The target was a bacterial putative virulence-associated protein.

Target sequence: MTTRILDTDTLSEILKGRNAQVVARARDYGAQAGRFTITAVTVLEVVSGWQRVGRAEKVQQFLELLSNFEILPLDTQVSEVAGRIEGDLVRTGQPIGRGDVMIAGIAVFHGFPLVTGNTAHYERVQSLGYPLQLDNWKRV

Starting antibody Fv, numbered sequentially along each chain: VH: EVQLVQSGAEVKKPGESLKISCKGSGYTFTSYSMHWVRQAPGQRLEWMGSINTSNGKPAYNQKFKDRFVFSLDTSVSTAYLQISSLKAEDTAVYYCARLGDYPFLYWGQGTTVTVSS VL: DIQMTQSPSSVSASVGDRVTITCSASQGISFFLNWYQQKPGKAPKLLIYHASKLESGVPSRFSGSGSGTDFTLTISSLQPEDFATYYCQYSLRIPATFGGGTKLEIK

The two are predicted to dock like this:
């Protein structure tokens, strides 16, 4: 199984098509995996971003793409993982954003590598001993 | 298909050093941490620690913080376990393991280390 | 650190028997518990993850249950190939502690 979870920024770069290296890695991955995997948190973040600036047509376009993705939910067991991660980050003075915590929890729960360019935030999760696996498509 | 292939058996004397290799294939090596597990003859499995294959940062079980060093050569998709100042109690089978759909799904075949005078 | 205690340390059983192996954690670990099977001279093989989820390709006679501190691996009808040592493991955070193992032997 070669499943990888895309974070919100990585998905955004793929959809915009501006970073040639990310686009090339996405094509190679897509050929192997057959479809992309994202989280319900990414859906929230993309919709919120367009809604905030009043672009209803962009929201609709994005929602129409969702049938092409596997979308991982934040259910009870995943939420427990995310909550444990966030609690430990706060207790040790290393907070990251709530959305990042939720995405990390989903990735840890499923054992899928998280594709992100923001590795510094997620390395804080790794430093606590959580088995978060990271991939960065901006690097060779 | 994911495979972890370890270096061959070693027979050593106390005080010597050794370095075990674990070569990963069939996957993106830097996307998955590598874990080391020890099993002394007739004994339980012991988690020794792990190494983050993307940045080389190790994490050791406190029991194994001394004399045991994890390292990588990502250019050949290989993780290493180095043991210095070998003792008779280091006689064991050493496994590398990688996560699959979360738990350790993929294991190396094991490297038997014998330390005897 | 979390300590994992398995019982019994060994079980003698016959083909067709129902076998139950238990694992206790020194503190609550929710559902973060795996079960492995190991045959002599072989690497361990994953059977169960997240306390109760069966790994792909593992026969349905294996099942896992429990949460919190007490966990059970059950083999509903023992087959000749099931004689092995079984290990539980805490899996959420390092250190990923293994239990002491339960050796399942032919009666």

None of these binders was made or tested; all structures and binding effects are predictions.

The predicted outcome of VH Y32L/N55Y was a large loss of binding relative to the starting Fv, which remained the template. VH Y32, in CDR-H1, had rested against target P113 and Q133, whereas VH N55, in CDR-H2, had only grazed target E123. The mutant could not be placed reliably on the target. Removing the ring beside a proline was a plausible cause, although the two mutations were not separated.

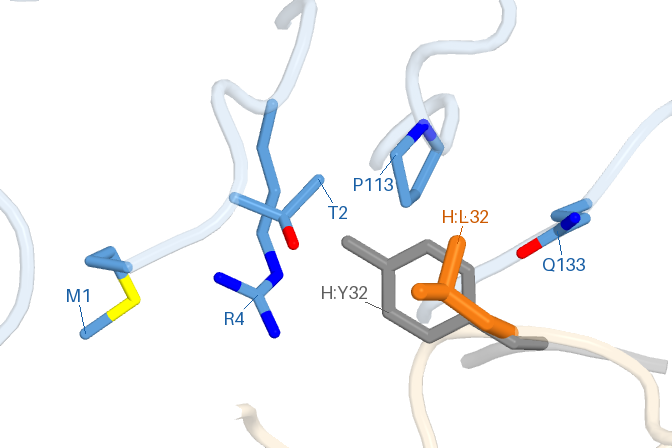
VH Y32L with target M1, T2, R4, P113 and Q133, showing the old side chain in gray, the new one in orange and target residues in blue. Here and below, any dashes link polar atoms that lie close in one sampled model; the text follows the consensus of the predictions, so the two can differ.

In terms of modelled binding, VH S31I/VL I94L made the Fv far superior to the template. In CDR-H1, VH S31 had merely skirted the target surface around P113 and D135, whereas isoleucine packed against both residues, suggesting that the larger, branched side chain filled space left by serine. In CDR-L3, VL L94 kept the packing and backbone hydrogen bond that I94 had made with target G129. The contacts thus pointed to VH I31 without isolating its effect. Both mutations were carried forward.

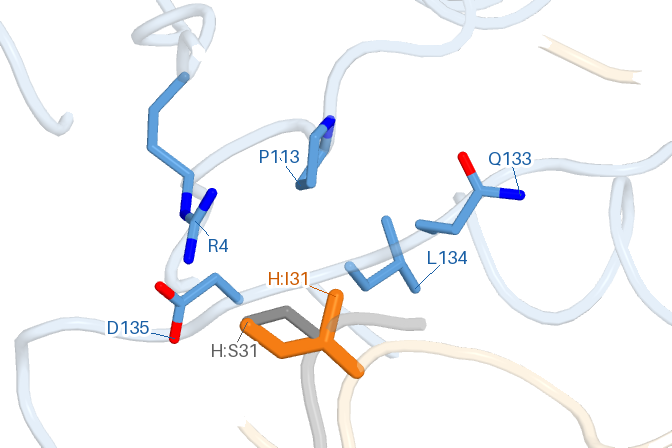
VH S31I with target R4, P113, Q133, L134 and D135.

According to the model, VH Y102M/VL S30I likely diminished binding greatly. In CDR-H3, VH Y102 had lain against target P131, while methionine only brushed target H110 and G111. In CDR-L1, VL I30 replaced a hydrogen bond to target E80 with packing against E80 and R84. The VL G28 backbone gained a hydrogen bond to target R84, but VL F32 lost its packing with target E80 and R84, as did VL H50 with target F109. A nonpolar group beside these charged residues may have unsettled its neighbours.

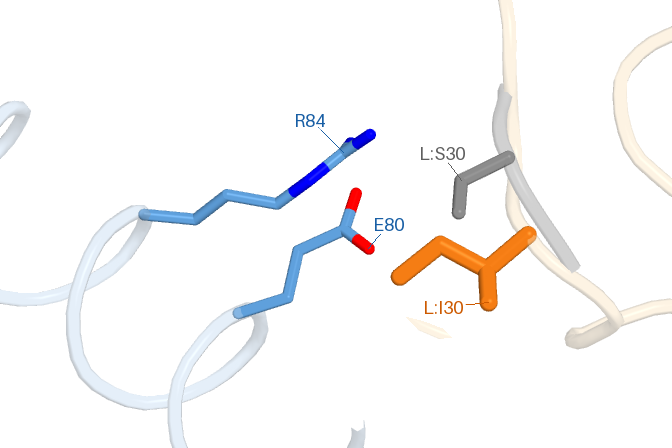
VL S30I with target E80 and R84.

Compared with the template, VH Y32F/VL L94Y was predicted to be about equivalent and was not retained. VH F32 preserved the contacts with target P113 and Q133 and reached target T2, so the tyrosine hydroxyl appeared dispensable. VL Y94 kept the backbone hydrogen bond to target G129 and added packing with target P131, while VH D101 met target F112. These extra contacts brought no evident benefit.

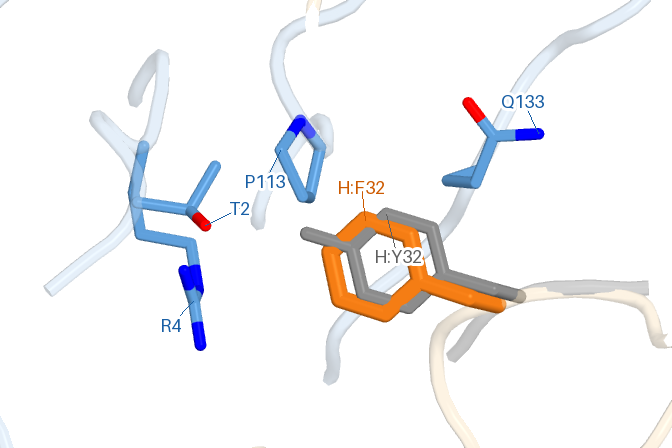
VH Y32F with target T2, R4, P113 and Q133.

The VL S30K/L94G design was dropped, with far weaker predicted binding. Its position on the target was uncertain. Lysine could in principle have paired with target E80, the hydrogen-bond partner of VL S30, but may have been too long. Glycine may also have loosened CDR-L3 where the VL L94 backbone had bonded to target G129.

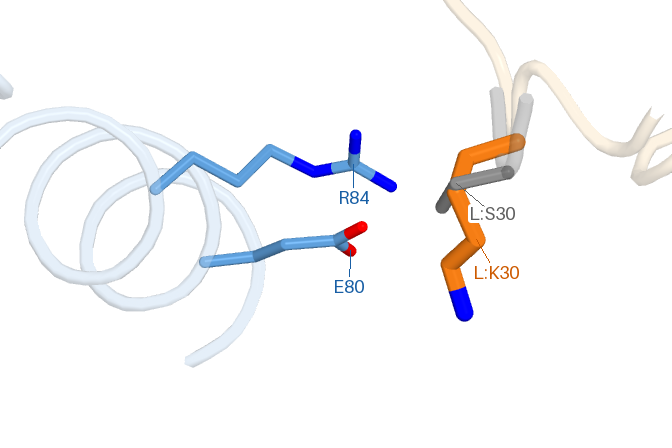
VL S30K with target E80 and R84.

For VH G100L/VL R93S, predicted binding was sharply down, and no dependable binding mode emerged. VL R93, in CDR-L3, had formed a salt bridge with target D88, hydrogen-bonded to the target L128 backbone and lain along L128, G129 and Y130. Serine had neither the charge nor the reach to replace it. VH G100, in CDR-H3, had lightly touched target G111 and Q133, and leucine there may have crowded or reshaped the loop.

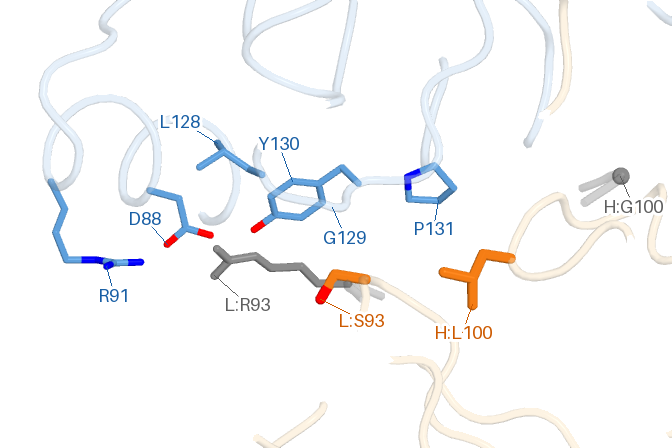
VL R93S and VH G100L with target D88, R91, L128, G129, Y130 and P131.

The computed outcome of VH L99D/VL L92F was a gain in binding, and this design became the template. In CDR-L3, VL F92 contacted target V81, R84 and Y130, as leucine had, and its ring may have filled that site more fully. In CDR-H3, VH D99 gave up leucine's packing against target P131, keeping only marginal contact with P131 and Q133. VL F32 also lost its packing with target E80, so the contacts alone did not explain the gain.

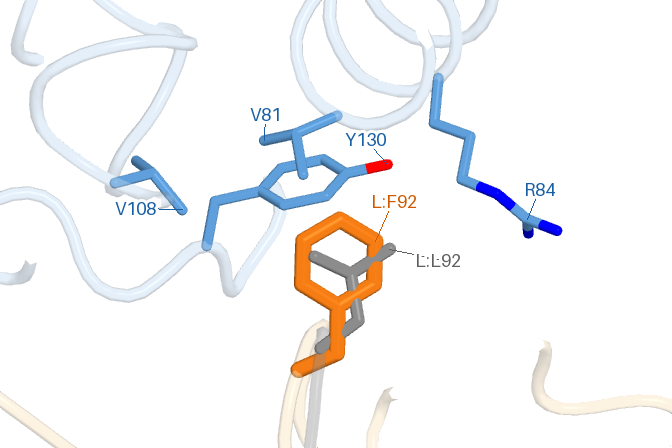
VL L92F with target V81, R84, V108 and Y130.

In expected binding, VL S30L/H50R left the Fv far inferior to the template. VL L30 lay against target E80 without serine's hydrogen bond. In CDR-L2, VL R50 exchanged histidine's packing with target F109 for a hydrogen bond to that residue's backbone and contact with target H110. Although VL F92 reached target V108, VL F32 lost its packing with target R84, and VH D101 lost a backbone hydrogen bond to target G111. Either the unpartnered carboxylate or the missing ring contact could have contributed.

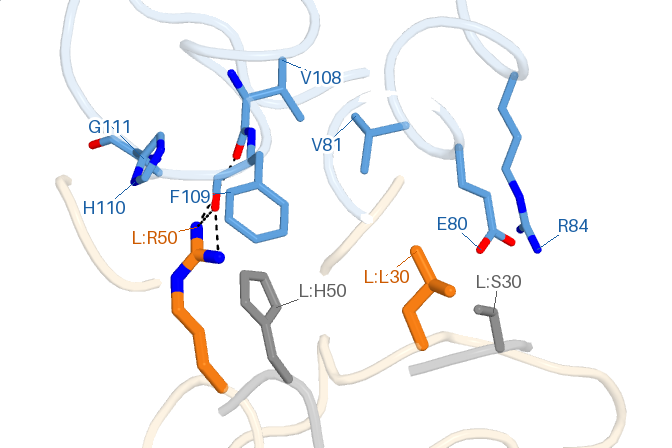
VL S30L/H50R with target E80, R84, V108, F109 and H110.

The model indicated that VH N55D/VL F92R likely weakened binding substantially, and it gave no well-defined complex. Arginine replaced the ring seated among target V81, R84 and Y130, probably bringing a positive charge into a partly hydrophobic site next to another arginine. VH N55 had been peripheral, although aspartate there could have been repelled by target E123.

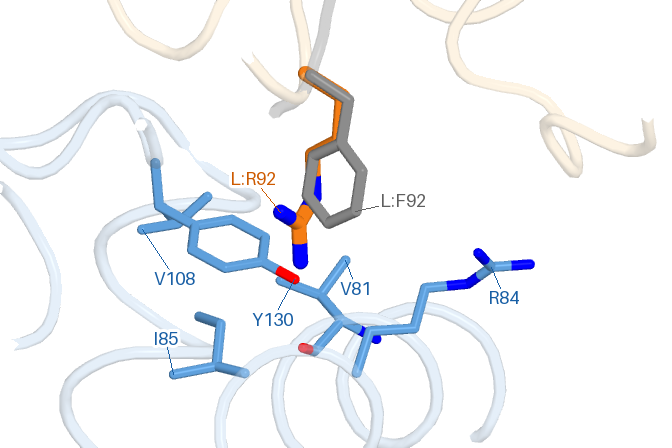
VL F92R, laid onto the template's pose, with target V81, R84, I85, V108 and Y130.

Against the template, VH T28I/VL R93Y was computed to be much worse, with no reliable placement. VH T28, in CDR-H1, had made only glancing contact with target R4. The likelier cause was therefore VL Y93, which offered bulk but could not reproduce arginine's salt bridge to target D88.

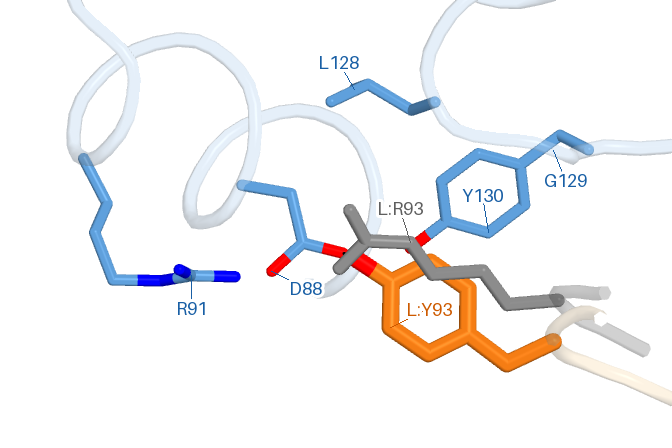
VL R93Y with target D88, R91, L128, G129 and Y130.

The VH I31L/VL S30T design was discarded, as it was predicted to bind far less well. VH I31 had fitted against target P113, Q133 and D135, and VL S30 had hydrogen-bonded to target E80. Both mutations were conservative, with leucine moving a branch point and threonine adding a methyl group, yet the Fv had no settled orientation. One or both sites may have been sensitive to exact shape.

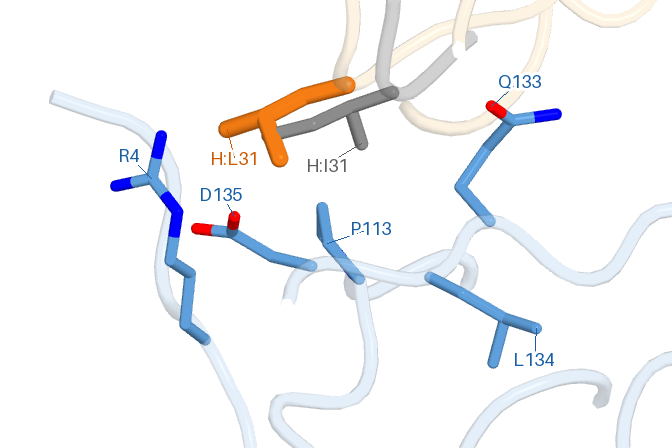
VH I31L with target R4, P113, Q133, L134 and D135.

With VH I31E/N52R, modelled binding fell steeply, and the new contacts could not be assigned. Glutamate put a negative charge where VH I31 had packed beside target P113 and the acidic D135. In CDR-H2, a long cation replaced VH N52, the compact hydrogen-bond partner of target Q126. Repulsion at the former site and crowding at the latter were both plausible.

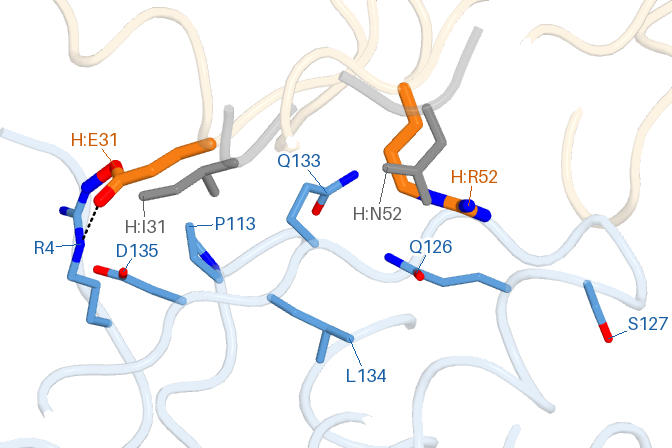
VH I31E/N52R with target R4, P113, Q126, S127, Q133 and D135.

The predicted result of VH I31F/VL L94I was a large loss of binding, without a trustworthy structure for the complex. VL L94I restored the starting residue, which had made the same contacts with target G129 as leucine. Suspicion therefore fell mainly on VH F31, whose rigid ring may have been too large for the space beside target P113, Q133 and D135.

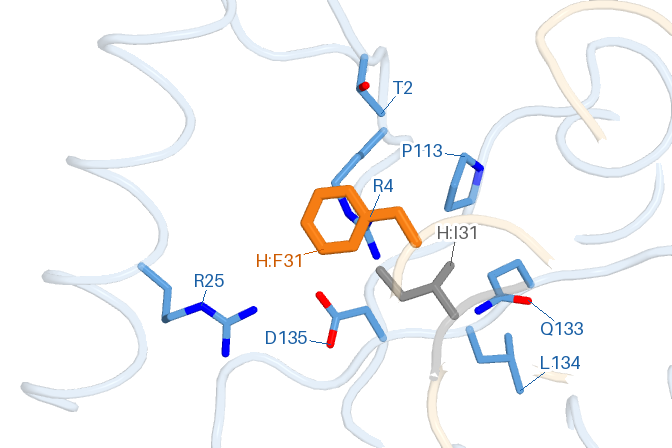
VH I31F with target T2, R4, P113, Q133 and D135.

In terms of predicted binding, VH Y32S/N52T made the Fv inferior to the template. VH S32 stayed against target Q133 and hydrogen-bonded to it, as did the VH G100 backbone, but tyrosine's contact with target P113 disappeared. VH T52 scarcely reached target Q126, losing asparagine's hydrogen bond. The new polar contacts apparently did not compensate for these losses.

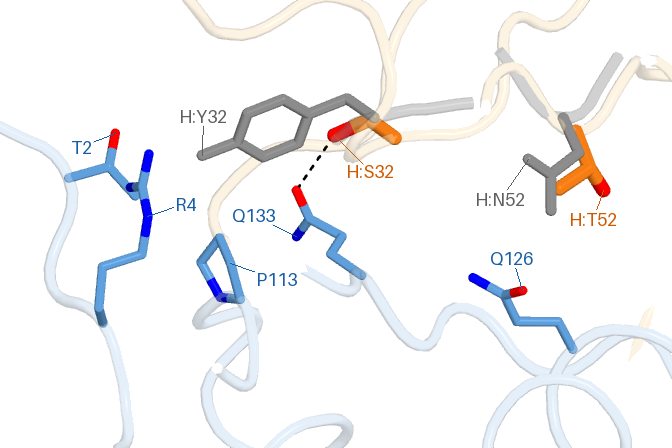
VH Y32S/N52T with target T2, R4, P113, Q126 and Q133.

By the model's account, VH Y102Q/VL S30N likely reduced binding severely. VH Y102 only skimmed target H110 in this template, and glutamine made no consistent contact. VL N30 kept the hydrogen bond to target E80, and VL F92 gained contact with target V108. However, VL F32 and F92 no longer packed against target R84, nor VL R93 against target L128. Keeping the hydrogen bond was thus insufficient, perhaps because the larger amide shifted the surrounding loops.

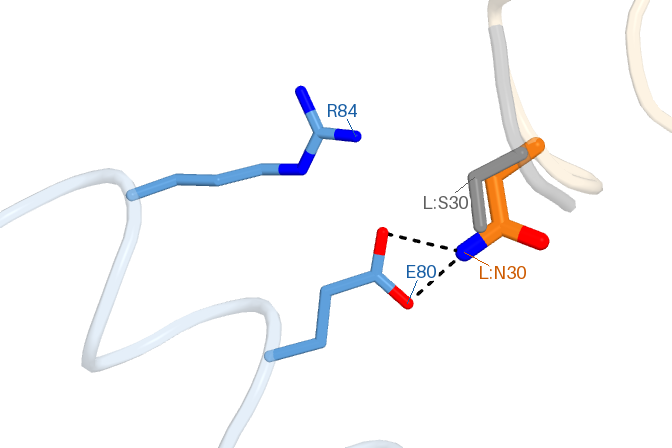
VL S30N with target E80 and R84.

Relative to the template, VL S30D/R93Y was predicted to be far worse, and the bound arrangement was unresolved. Aspartate placed a carboxylate where VL S30 had bonded to target E80, while tyrosine removed the charge that had paired VL R93 with target D88. Both mutations presumably suited these acidic residues poorly.

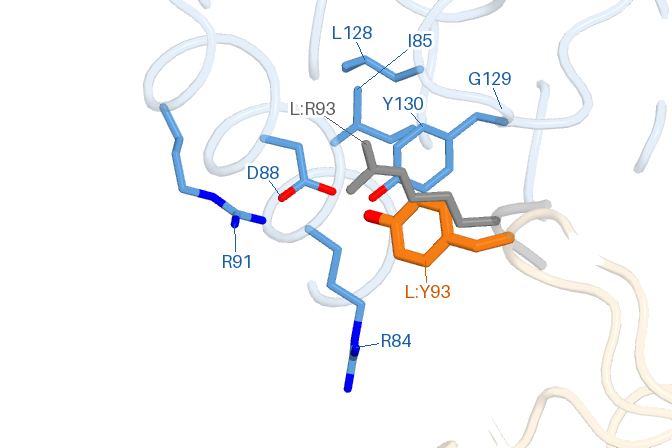
VL R93Y, laid onto the template's pose, with target R84, D88, R91, L128 and Y130.

The VH Y102R/VL R93K design was kept, with better predicted binding than the template. VL K93 preserved the salt bridge to target D88 and the packing with target L128 and Y130, and remained near the like-charged target R91. It lacked arginine's hydrogen bond to target L128 and packing with G129. VH R102, like tyrosine, only grazed target H110. Elsewhere, VL F32 regained target E80 and VL F92 reached target V108, while VH D101 lost its backbone hydrogen bond to target G111. Lysine may have let the nearby rings settle closer, but neither mutation could be credited alone.

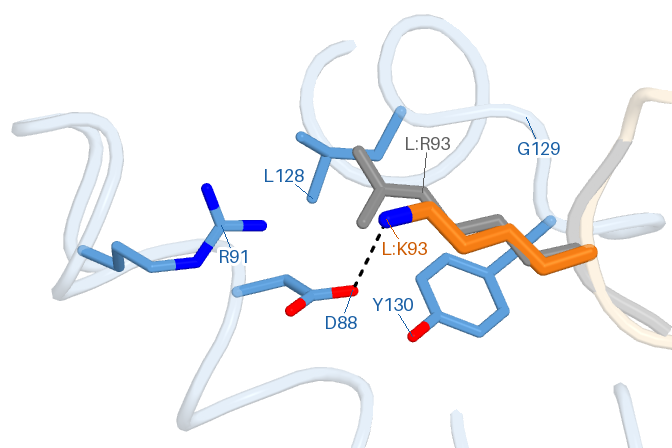
VL R93K with target D88, R91, L128, G129 and Y130.

This design was the best overall, combining VH S31I/L99D/Y102R with VL L92F/R93K/I94L. It was predicted to bind far better than the starting Fv, and its interface was modelled with confidence.

Final sequence: VH: EVQLVQSGAEVKKPGESLKISCKGSGYTFTIYSMHWVRQAPGQRLEWMGSINTSNGKPAYNQKFKDRFVFSLDTSVSTAYLQISSLKAEDTAVYYCARDGDRPFLYWGQGTTVTVSS VL: DIQMTQSPSSVSASVGDRVTITCSASQGISFFLNWYQQKPGKAPKLLIYHASKLESGVPSRFSGSGSGTDFTLTISSLQPEDFATYYCQYSFKLPATFGGGTKLEIK

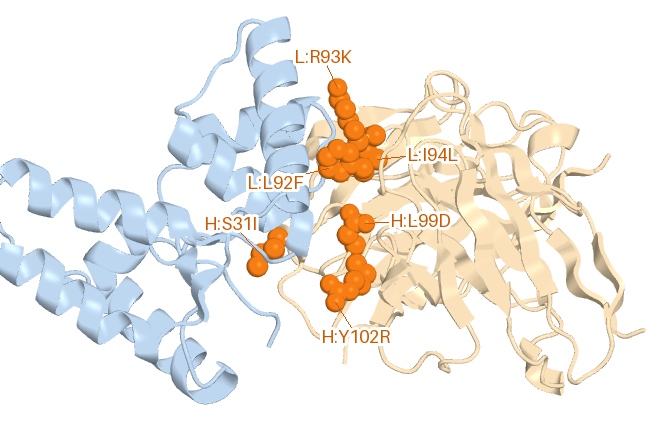
The final complex, with the target in pale blue, the Fv in pale orange and side chains that differ from the start as orange spheres.

The predictions favored aromatic VL side chains over the target's helices: F31 against target Q77 and F109, F32 against target E80, V81 and R84, H50 against target F109, and F92 among target V81, R84, V108 and Y130. They also favored serine at VL 30 for target E80, a cation at VL 93 for target D88, and a backbone hydrogen bond from VL 94 to target G129, which leucine, isoleucine and tyrosine all supported. In VH, the preferred arrangement was isoleucine at 31 and an aromatic ring at 32 over target P113 and Q133, with N52 bonded to target Q126 and D101 against target F112.

Because mutations came in pairs, individual liabilities remained inferences. With that caution, the predictions argued against replacing VL S30, neutralizing VL 93, placing arginine at VL 50 or 92, or putting glycine at VL 94. They likewise disfavored removing the ring at VH 32, replacing VH N52, or exchanging VH I31 for a charged, bulkier or differently branched residue.